The nanobody in these trials covered a largely helical face of an anti-sigma factor antagonist from a Spirochaetota bacterium. On this face, hydrophobic side chains and an exposed glycine lay among polar and positively charged residues. All structures and outcomes here were predicted by computer, and none was checked by experiment.

Target sequence: MFIETTKLDSILVITPHEDIIRENSEDLERAIFTNINKSTTDVILDCKHVQYINSFSLGTLVKIHQKLEENSRKLHFLNVAPSIKTLFKITRVLDYFSLIDSIDNVKNKK

Starting nanobody: EVQLVESGGGVVQPGGSLRLSCVASRITVGSTFMAWYRQTPGNQRDWLATITPLGMTYYADSVKGRFTVSRDNAKNTVYLQMNSLRPEDTALYYCRDSLNNYWGQGTLVTVSS

Backbone model:
Amino acid sequence: MFIETTKLDSILVITPHEDIIRENSEDLERAIFTNINKSTTDVILDCKHVQYINSFSLGTLVKIHQKLEENSRKLHFLNVAPSIKTLFKITRVLDYFSLIDSIDNVKNKK
Amino acid sequence: EVQLVESGGGVVQPGGSLRLSCVASRITVGSTFMAWYRQTPGNQRDWLATITPLGMTYYADSVKGRFTVSRDNAKNTVYLQMNSLRPEDTALYYCRDSLNNYWGQGTLVTVSS
């Protein structure tokens, strides 16, 4: 899985370049946690290249969210496609996940 | 046809505990997002808790710390352990397959002295 990584002060931006499916979801998890350091407070998953997340992989995203929260970090979703928002709504993860419109929403909260 | 059958409801005093069960047929509870909801008369169904295929759980703020969702894949059953029950927890409790939009018929929980 090709994953683009950008570090903006305490914000880690992870940009996957393909859909998130069972076969690559653990690679995404590993990429996130490999790139976190002591100063990282927020992780942004930029979904601009993601059109599809399967239901199994959604479970992996819940796992990532919980692991981040256990260490006082937050996961945010950026550029989420409408079909993915529908999946988030029907599973009620929409009420659980942080969806943002821009990286500035995270920067301004600090 | 898919069936979700809730059981374990009843009458309990405030501060008490109950465990609800949801037995599924024709779906595999470990392959979908299984959820618990509740409904009081005149209101929409309120989401309470979800368990994912990986076994991750997440909760509405109103029940976090008091309710625990769990699953037994061998019995194809989902549970809701309810502790520290309050009168406002009185409701009809449903299980749901969230991905395929299947609902059970509900089991009634009454919390009163």

Numbering runs sequentially along each chain rather than by an antibody scheme. Each trial made its swaps in the template, the best design up to that point.

## Trial 1: Y58S and L99R

Together, Y58S in CDR2 and L99R in CDR3 were predicted to weaken binding greatly. Binder Tyr58 had rested against target Val62, Val93 and Tyr96 and hydrogen-bonded to the backbone of Thr91, while binder Leu99 met target Ser55. The variant could not be placed reliably, and the lost ring and the added charge were both plausible causes.

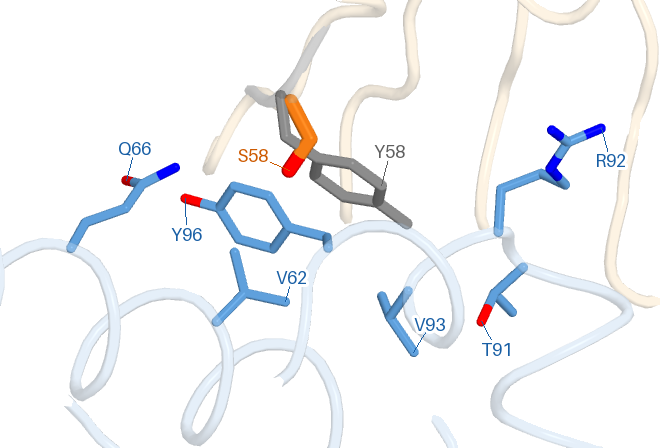
Y58S overlaid on the template pose near target Val62, Thr91 and Tyr96, with the old side chain gray, the new one orange and target residues blue. Throughout, dashed lines are the polar contacts of just the one model drawn; the discussion ignores those that don't recur across predictions.

## Trial 2: L54R

The CDR2 swap L54R was expected to reduce affinity sharply. Binder Leu54 had covered target Phe56, Gly59 and Thr60, and no dependable pose emerged with arginine. A charged group probably suited this mostly nonpolar patch poorly.

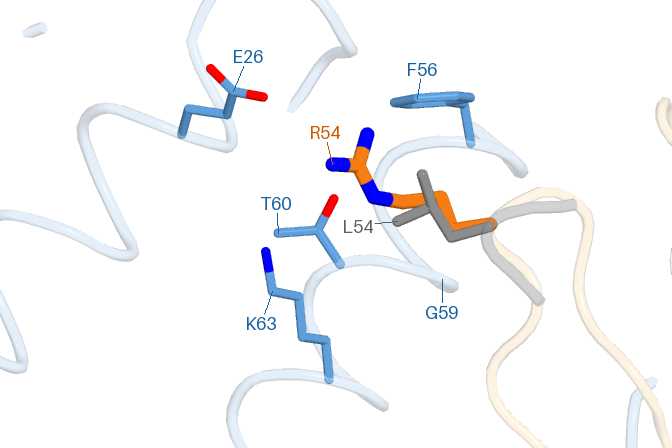
L54R overlaid on the template pose near target Phe56, Gly59 and Thr60.

## Trial 3: F33Q and T52F

With F33Q in CDR1 and T52F in CDR2, the nanobody was much less likely to bind, by the model. Binder Phe33 had contacted target Leu58 and Thr91, and binder Thr52 lay against target Gly59. The variant's position was uncertain. Glutamine may have left a hydrophobic gap, or the new ring may have crowded the helix.

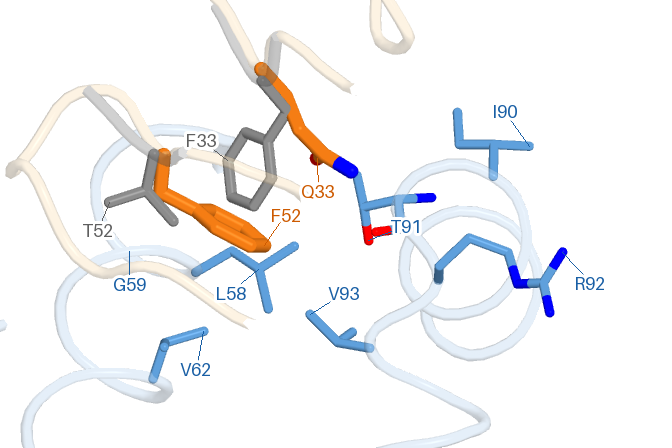
F33Q and T52F overlaid on the template pose near target Leu58, Gly59 and Thr91.

## Trial 4: F33L

On its own, F33L was predicted to weaken binding severely, and it gave no convincing complex. Leucine kept the position hydrophobic, so the fit against target Leu58 and Thr91 seemed to need the size or flat shape of phenylalanine.

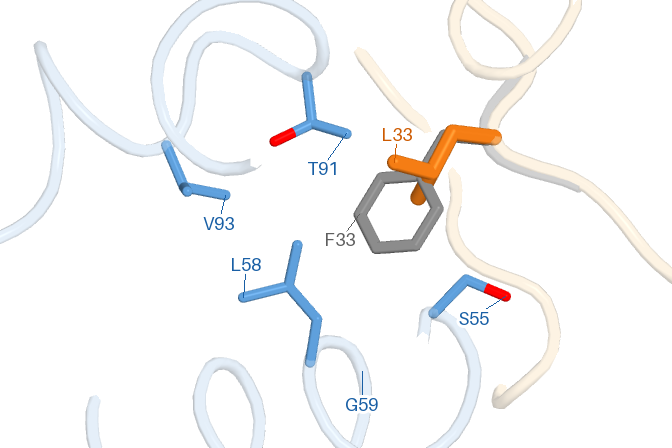
F33L overlaid on the template pose near target Leu58 and Thr91.

## Trial 5: F33M and L99F

Pairing F33M with L99F was expected to reduce affinity substantially. One ring left the site by target Leu58 and Thr91, and another arrived at the position facing target Ser55. The model settled on no arrangement. Trial 4 cast suspicion on the loss of binder Phe33, though the two effects were not separated.

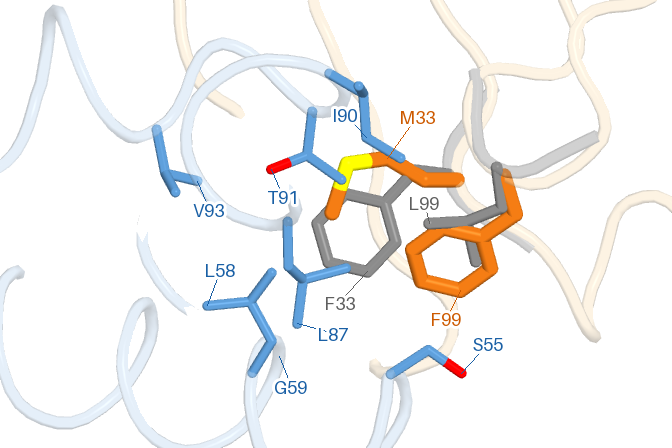
F33M and L99F overlaid on the template pose near target Ser55, Leu58 and Thr91.

## Trial 6: T50L and L54V

The CDR2 swaps T50L and L54V made binding far less likely, by the model. Binder Thr50 had only grazed target Thr91, whereas binder Leu54 lay across target Phe56, Gly59 and Thr60. With no trustworthy pose, crowding by leucine and the shorter reach of valine both remained possible explanations.

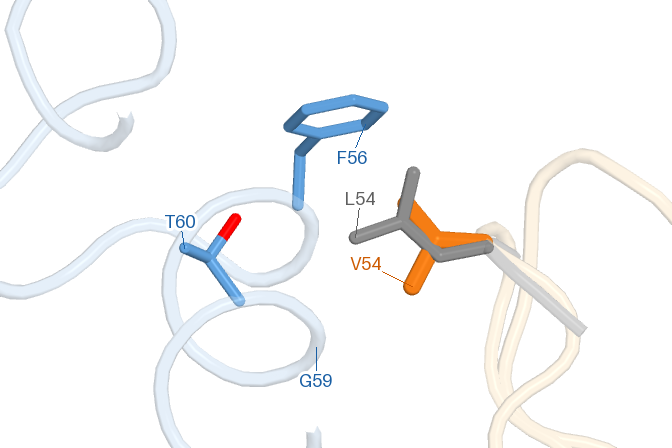
L54V overlaid on the template pose near target Phe56, Gly59 and Thr60.

## Trial 7: M56Q

The CDR2 swap M56Q was expected to enhance affinity. Binder Gln56 touched the same target residues as methionine had, Val62, Lys63 and Gln66, so the contacts alone did not explain the gain. A neutral amide of similar length may have suited this partly polar spot better. The template now carried Gln56.

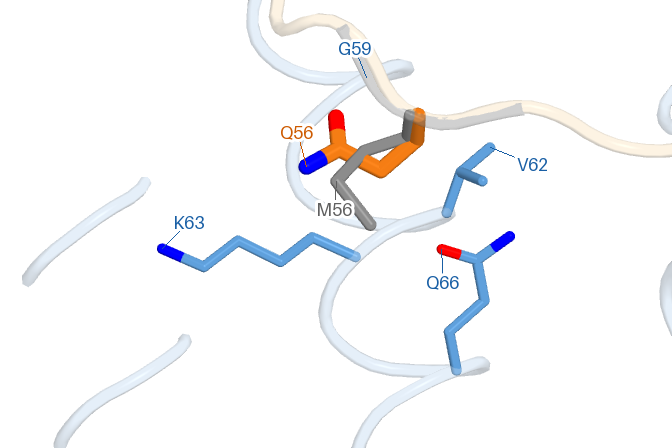
M56Q beside target Val62, Lys63 and Gln66.

## Trial 8: Q56R

A large drop in affinity was expected for Q56R. Binder Gln56 had sat against target Val62, Lys63 and Gln66, but the arginine variant found no clear placement. Its extra length, or repulsion from target Lys63, could have been responsible.

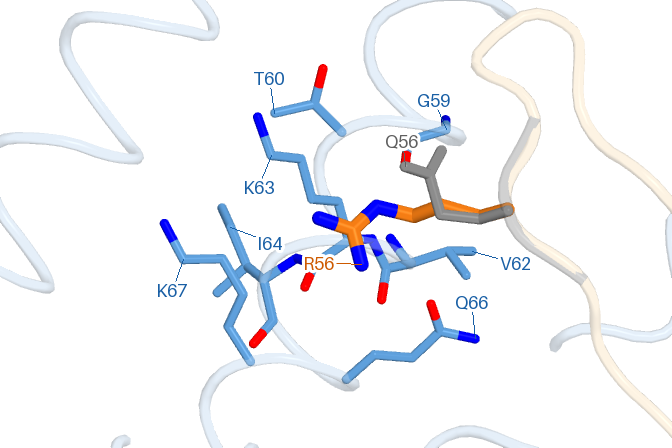
Q56R overlaid on the template pose near target Val62, Lys63 and Gln66.

## Trial 9: F33L and S98R

Combining F33L with the CDR3 swap S98R was predicted to weaken binding markedly. In the template, binder Phe33 met target Ser55, Leu58 and Thr91, and binder Ser98 brushed target Ile90 and Thr91. The variant's pose was unresolved. F33L had already been damaging alone, so little could be inferred about the arginine.

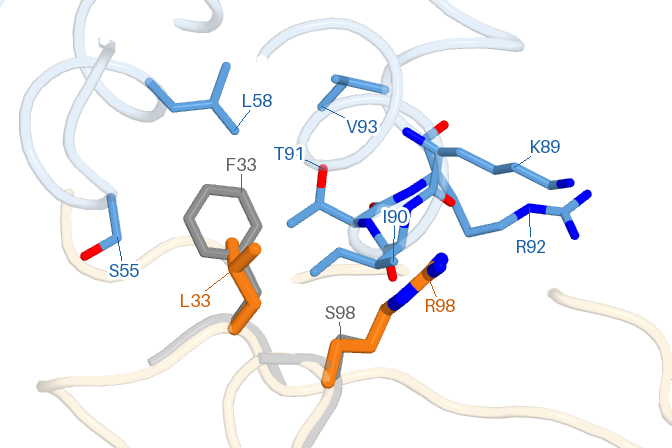
F33L and S98R overlaid on the template pose near target Leu58, Ile90 and Thr91.

## Trial 10: T52S and S98F

By the model, a nanobody carrying T52S and S98F was much less likely to bind. Serine removed a methyl group from the binder residue facing target Gly59, while phenylalanine added bulk near target Ile90 and Thr91. No reliable complex resulted to show which mattered.

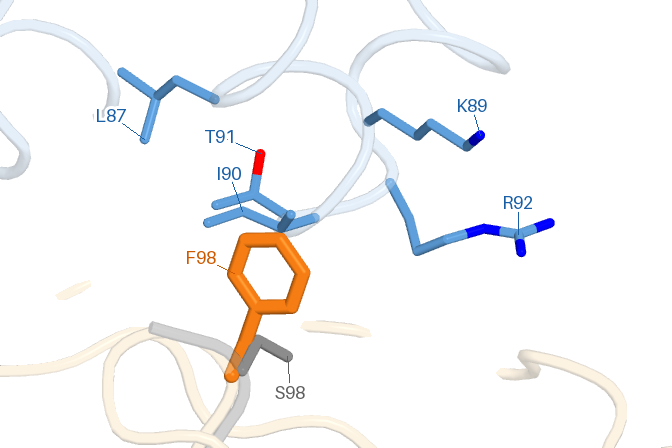
S98F overlaid on the template pose near target Ile90 and Thr91.

## Trial 11: F33Y

F33Y was expected to reduce affinity steeply. It added only a hydroxyl to the ring lying against target Ser55, Leu58 and Thr91, yet the model could no longer place the nanobody with confidence. Together with the leucine result, this suggested a snug site that needed the ring and had no room or partner for a polar tip.

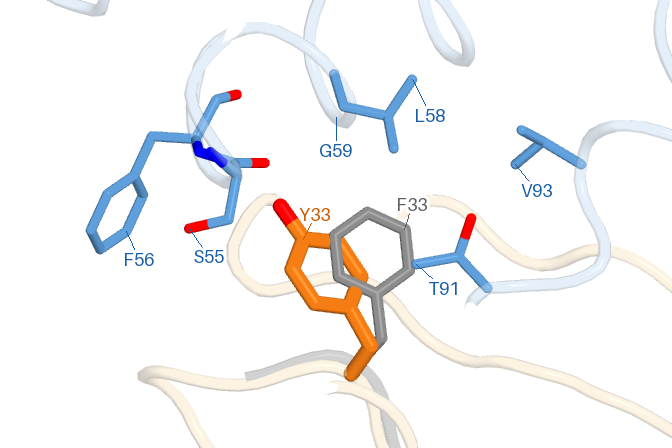
F33Y overlaid on the template pose near target Ser55, Leu58 and Thr91.

## Trial 12: G30Y and P53R

Binding was predicted to weaken greatly with G30Y in CDR1 and P53R in CDR2. Neither original residue had touched the target consistently, and the variant had no well-defined pose, so contacts offered no explanation. Glycine and proline often set loop shape, which these swaps may have disturbed.

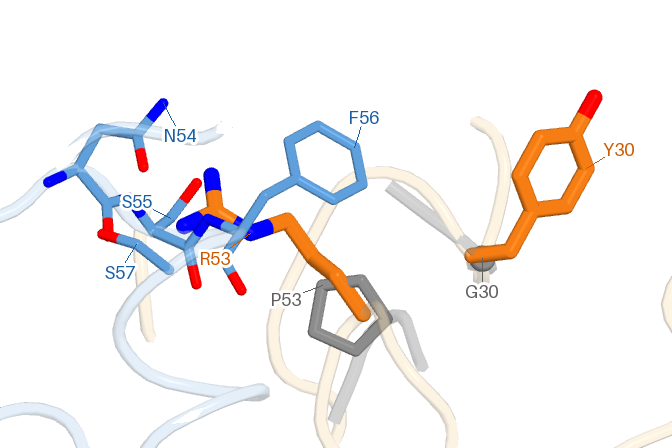
G30Y and P53R overlaid on the template pose near target Asn54, Ser55 and Phe56.

## Trial 13: Y58A

Y58A left the nanobody far less likely to bind, by the model. Binder Tyr58 had contacted target Val62, Arg92, Val93 and Tyr96 and hydrogen-bonded to the Thr91 backbone. Alanine, with neither ring nor hydroxyl, yielded no credible pose, suggesting that the tyrosine was an anchor.

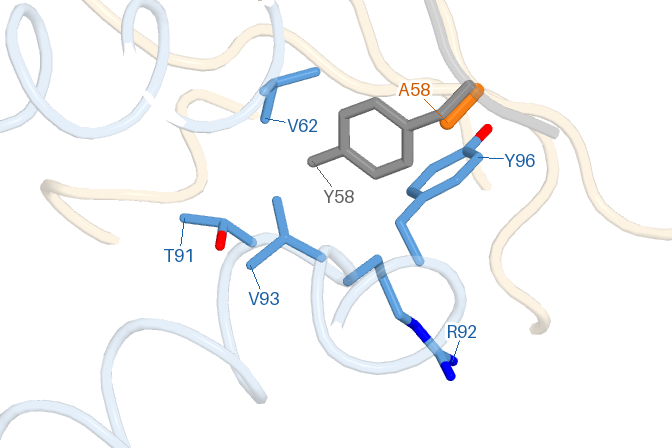
Y58A beside target Val62, Thr91, Val93 and Tyr96.

## Trial 14: Y58K

For Y58K, the model predicted much weaker binding. Binder Lys58 formed a salt bridge with target Asp95, hydrogen-bonded to the Arg92 backbone and touched Tyr96, but lacked tyrosine's contacts with Val62, Val93 and the Thr91 backbone.

Elsewhere, binder Ser31 gained a backbone hydrogen bond to target Ser55, and binder Leu99 settled against target Ser55 and Thr91. However, binder Thr52 left target Gly59, and binder Thr57 lost its backbone hydrogen bond to target Gln66. The new interactions apparently could not replace a well-seated ring.

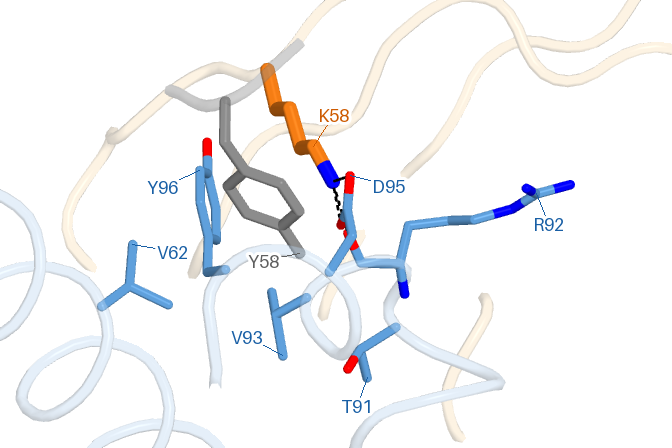
Y58K beside target Arg92, Asp95 and Tyr96.

## Trial 15: L54Y and L99F

Together, L54Y and L99F were predicted to strengthen binding. Binder Leu54 had met target Gly59 and Thr60 in the template, and tyrosine also reached Phe56. Binder Leu99 had only skimmed target Ser55, Leu87, Ile90 and Thr91, whereas phenylalanine sat firmly against Asn54, Ser55, Leu58 and Leu87.

Binder Ser31 gained a backbone hydrogen bond to target Ser55 and a contact with Phe56. Binder Phe33 reached target Gly59, which binder Thr52 no longer touched. The larger rings probably filled the interface better, though this trial could not divide the credit. Both joined Gln56 in the template.

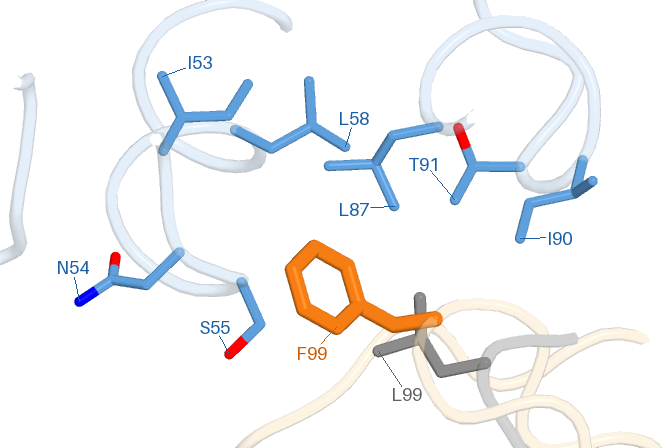
L99F beside target Asn54, Ser55, Leu58 and Leu87.

## Trial 16: T50M and F99L

T50M with F99L was expected to reduce affinity heavily. Methionine enlarged a binder residue that had scarcely met target Thr91, and leucine replaced the ring against target Asn54, Ser55, Leu58 and Leu87. The pose became uncertain, and either swap could have contributed.

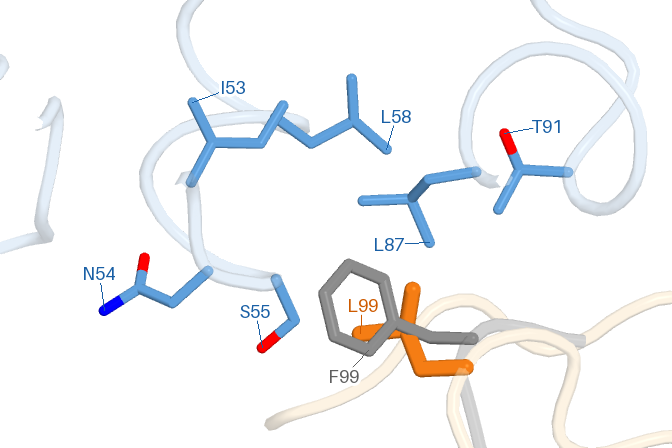
F99L overlaid on the template pose near target Asn54, Ser55, Leu58 and Leu87.

## Trial 17: F99L

F99L alone was predicted to weaken binding by a wide margin. Phenylalanine's close fit gave way to glancing contacts with target Ser55, Leu87, Ile90 and Thr91. Binder Ser31 lost its hold on target Ser55 and Phe56, and binder Phe33 lost target Gly59. Binder Tyr54 was still present, so the gain in trial 15 appeared to depend on Phe99, which may also have helped seat CDR1.

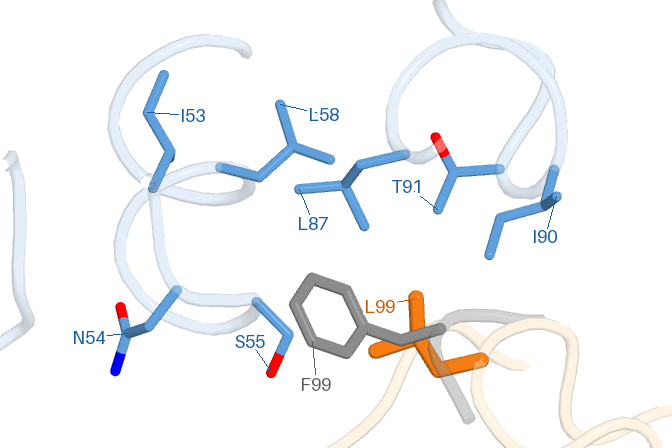
F99L beside target Ser55, Leu58, Leu87 and Ile90.

## What the predictions favored

The best design came from trial 15 and carried L54Y, M56Q and L99F. By the model it was far more likely to bind than the starting nanobody, although its interface was predicted with only moderate confidence.

Final nanobody: EVQLVESGGGVVQPGGSLRLSCVASRITVGSTFMAWYRQTPGNQRDWLATITPYGQTYYADSVKGRFTVSRDNAKNTVYLQMNSLRPEDTALYYCRDSFNNYWGQGTLVTVSS

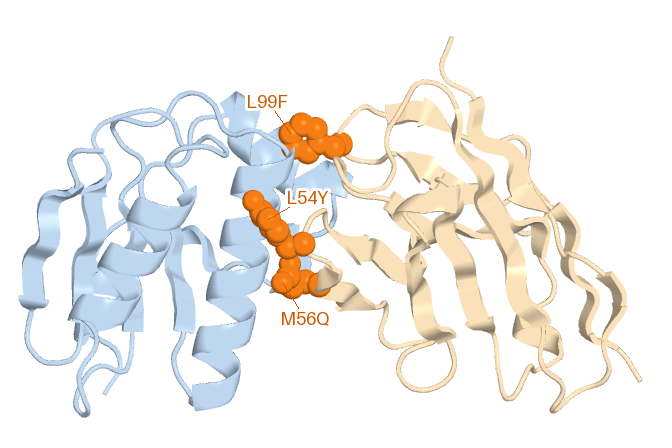
The whole final complex, with the target pale blue, the binder pale orange and the L54Y, M56Q and L99F side chains as orange spheres.

The predictions favored three aromatic anchors on the binder: Phe33 against target Leu58, Gly59, Val62 and Thr91; Tyr58 against target Val62, Arg92, Val93 and Tyr96, with a hydrogen bond to the Thr91 backbone; and Phe99 against target Asn54, Ser55, Leu58 and Leu87. Neutral, polar glutamine did best at binder position 56, beside target Lys63 and Gln66. Binder Tyr54 covered target Phe56, Gly59 and Thr60, but its own benefit was not established.

The model disfavored smaller side chains at the anchors, a hydroxyl on binder Phe33, and positive charge at binder positions 54, 56 or 58, even when a salt bridge formed. Swaps at binder positions 30, 50, 52, 53 and 98 appeared only in poorly scoring pairs, so their individual effects remained unknown.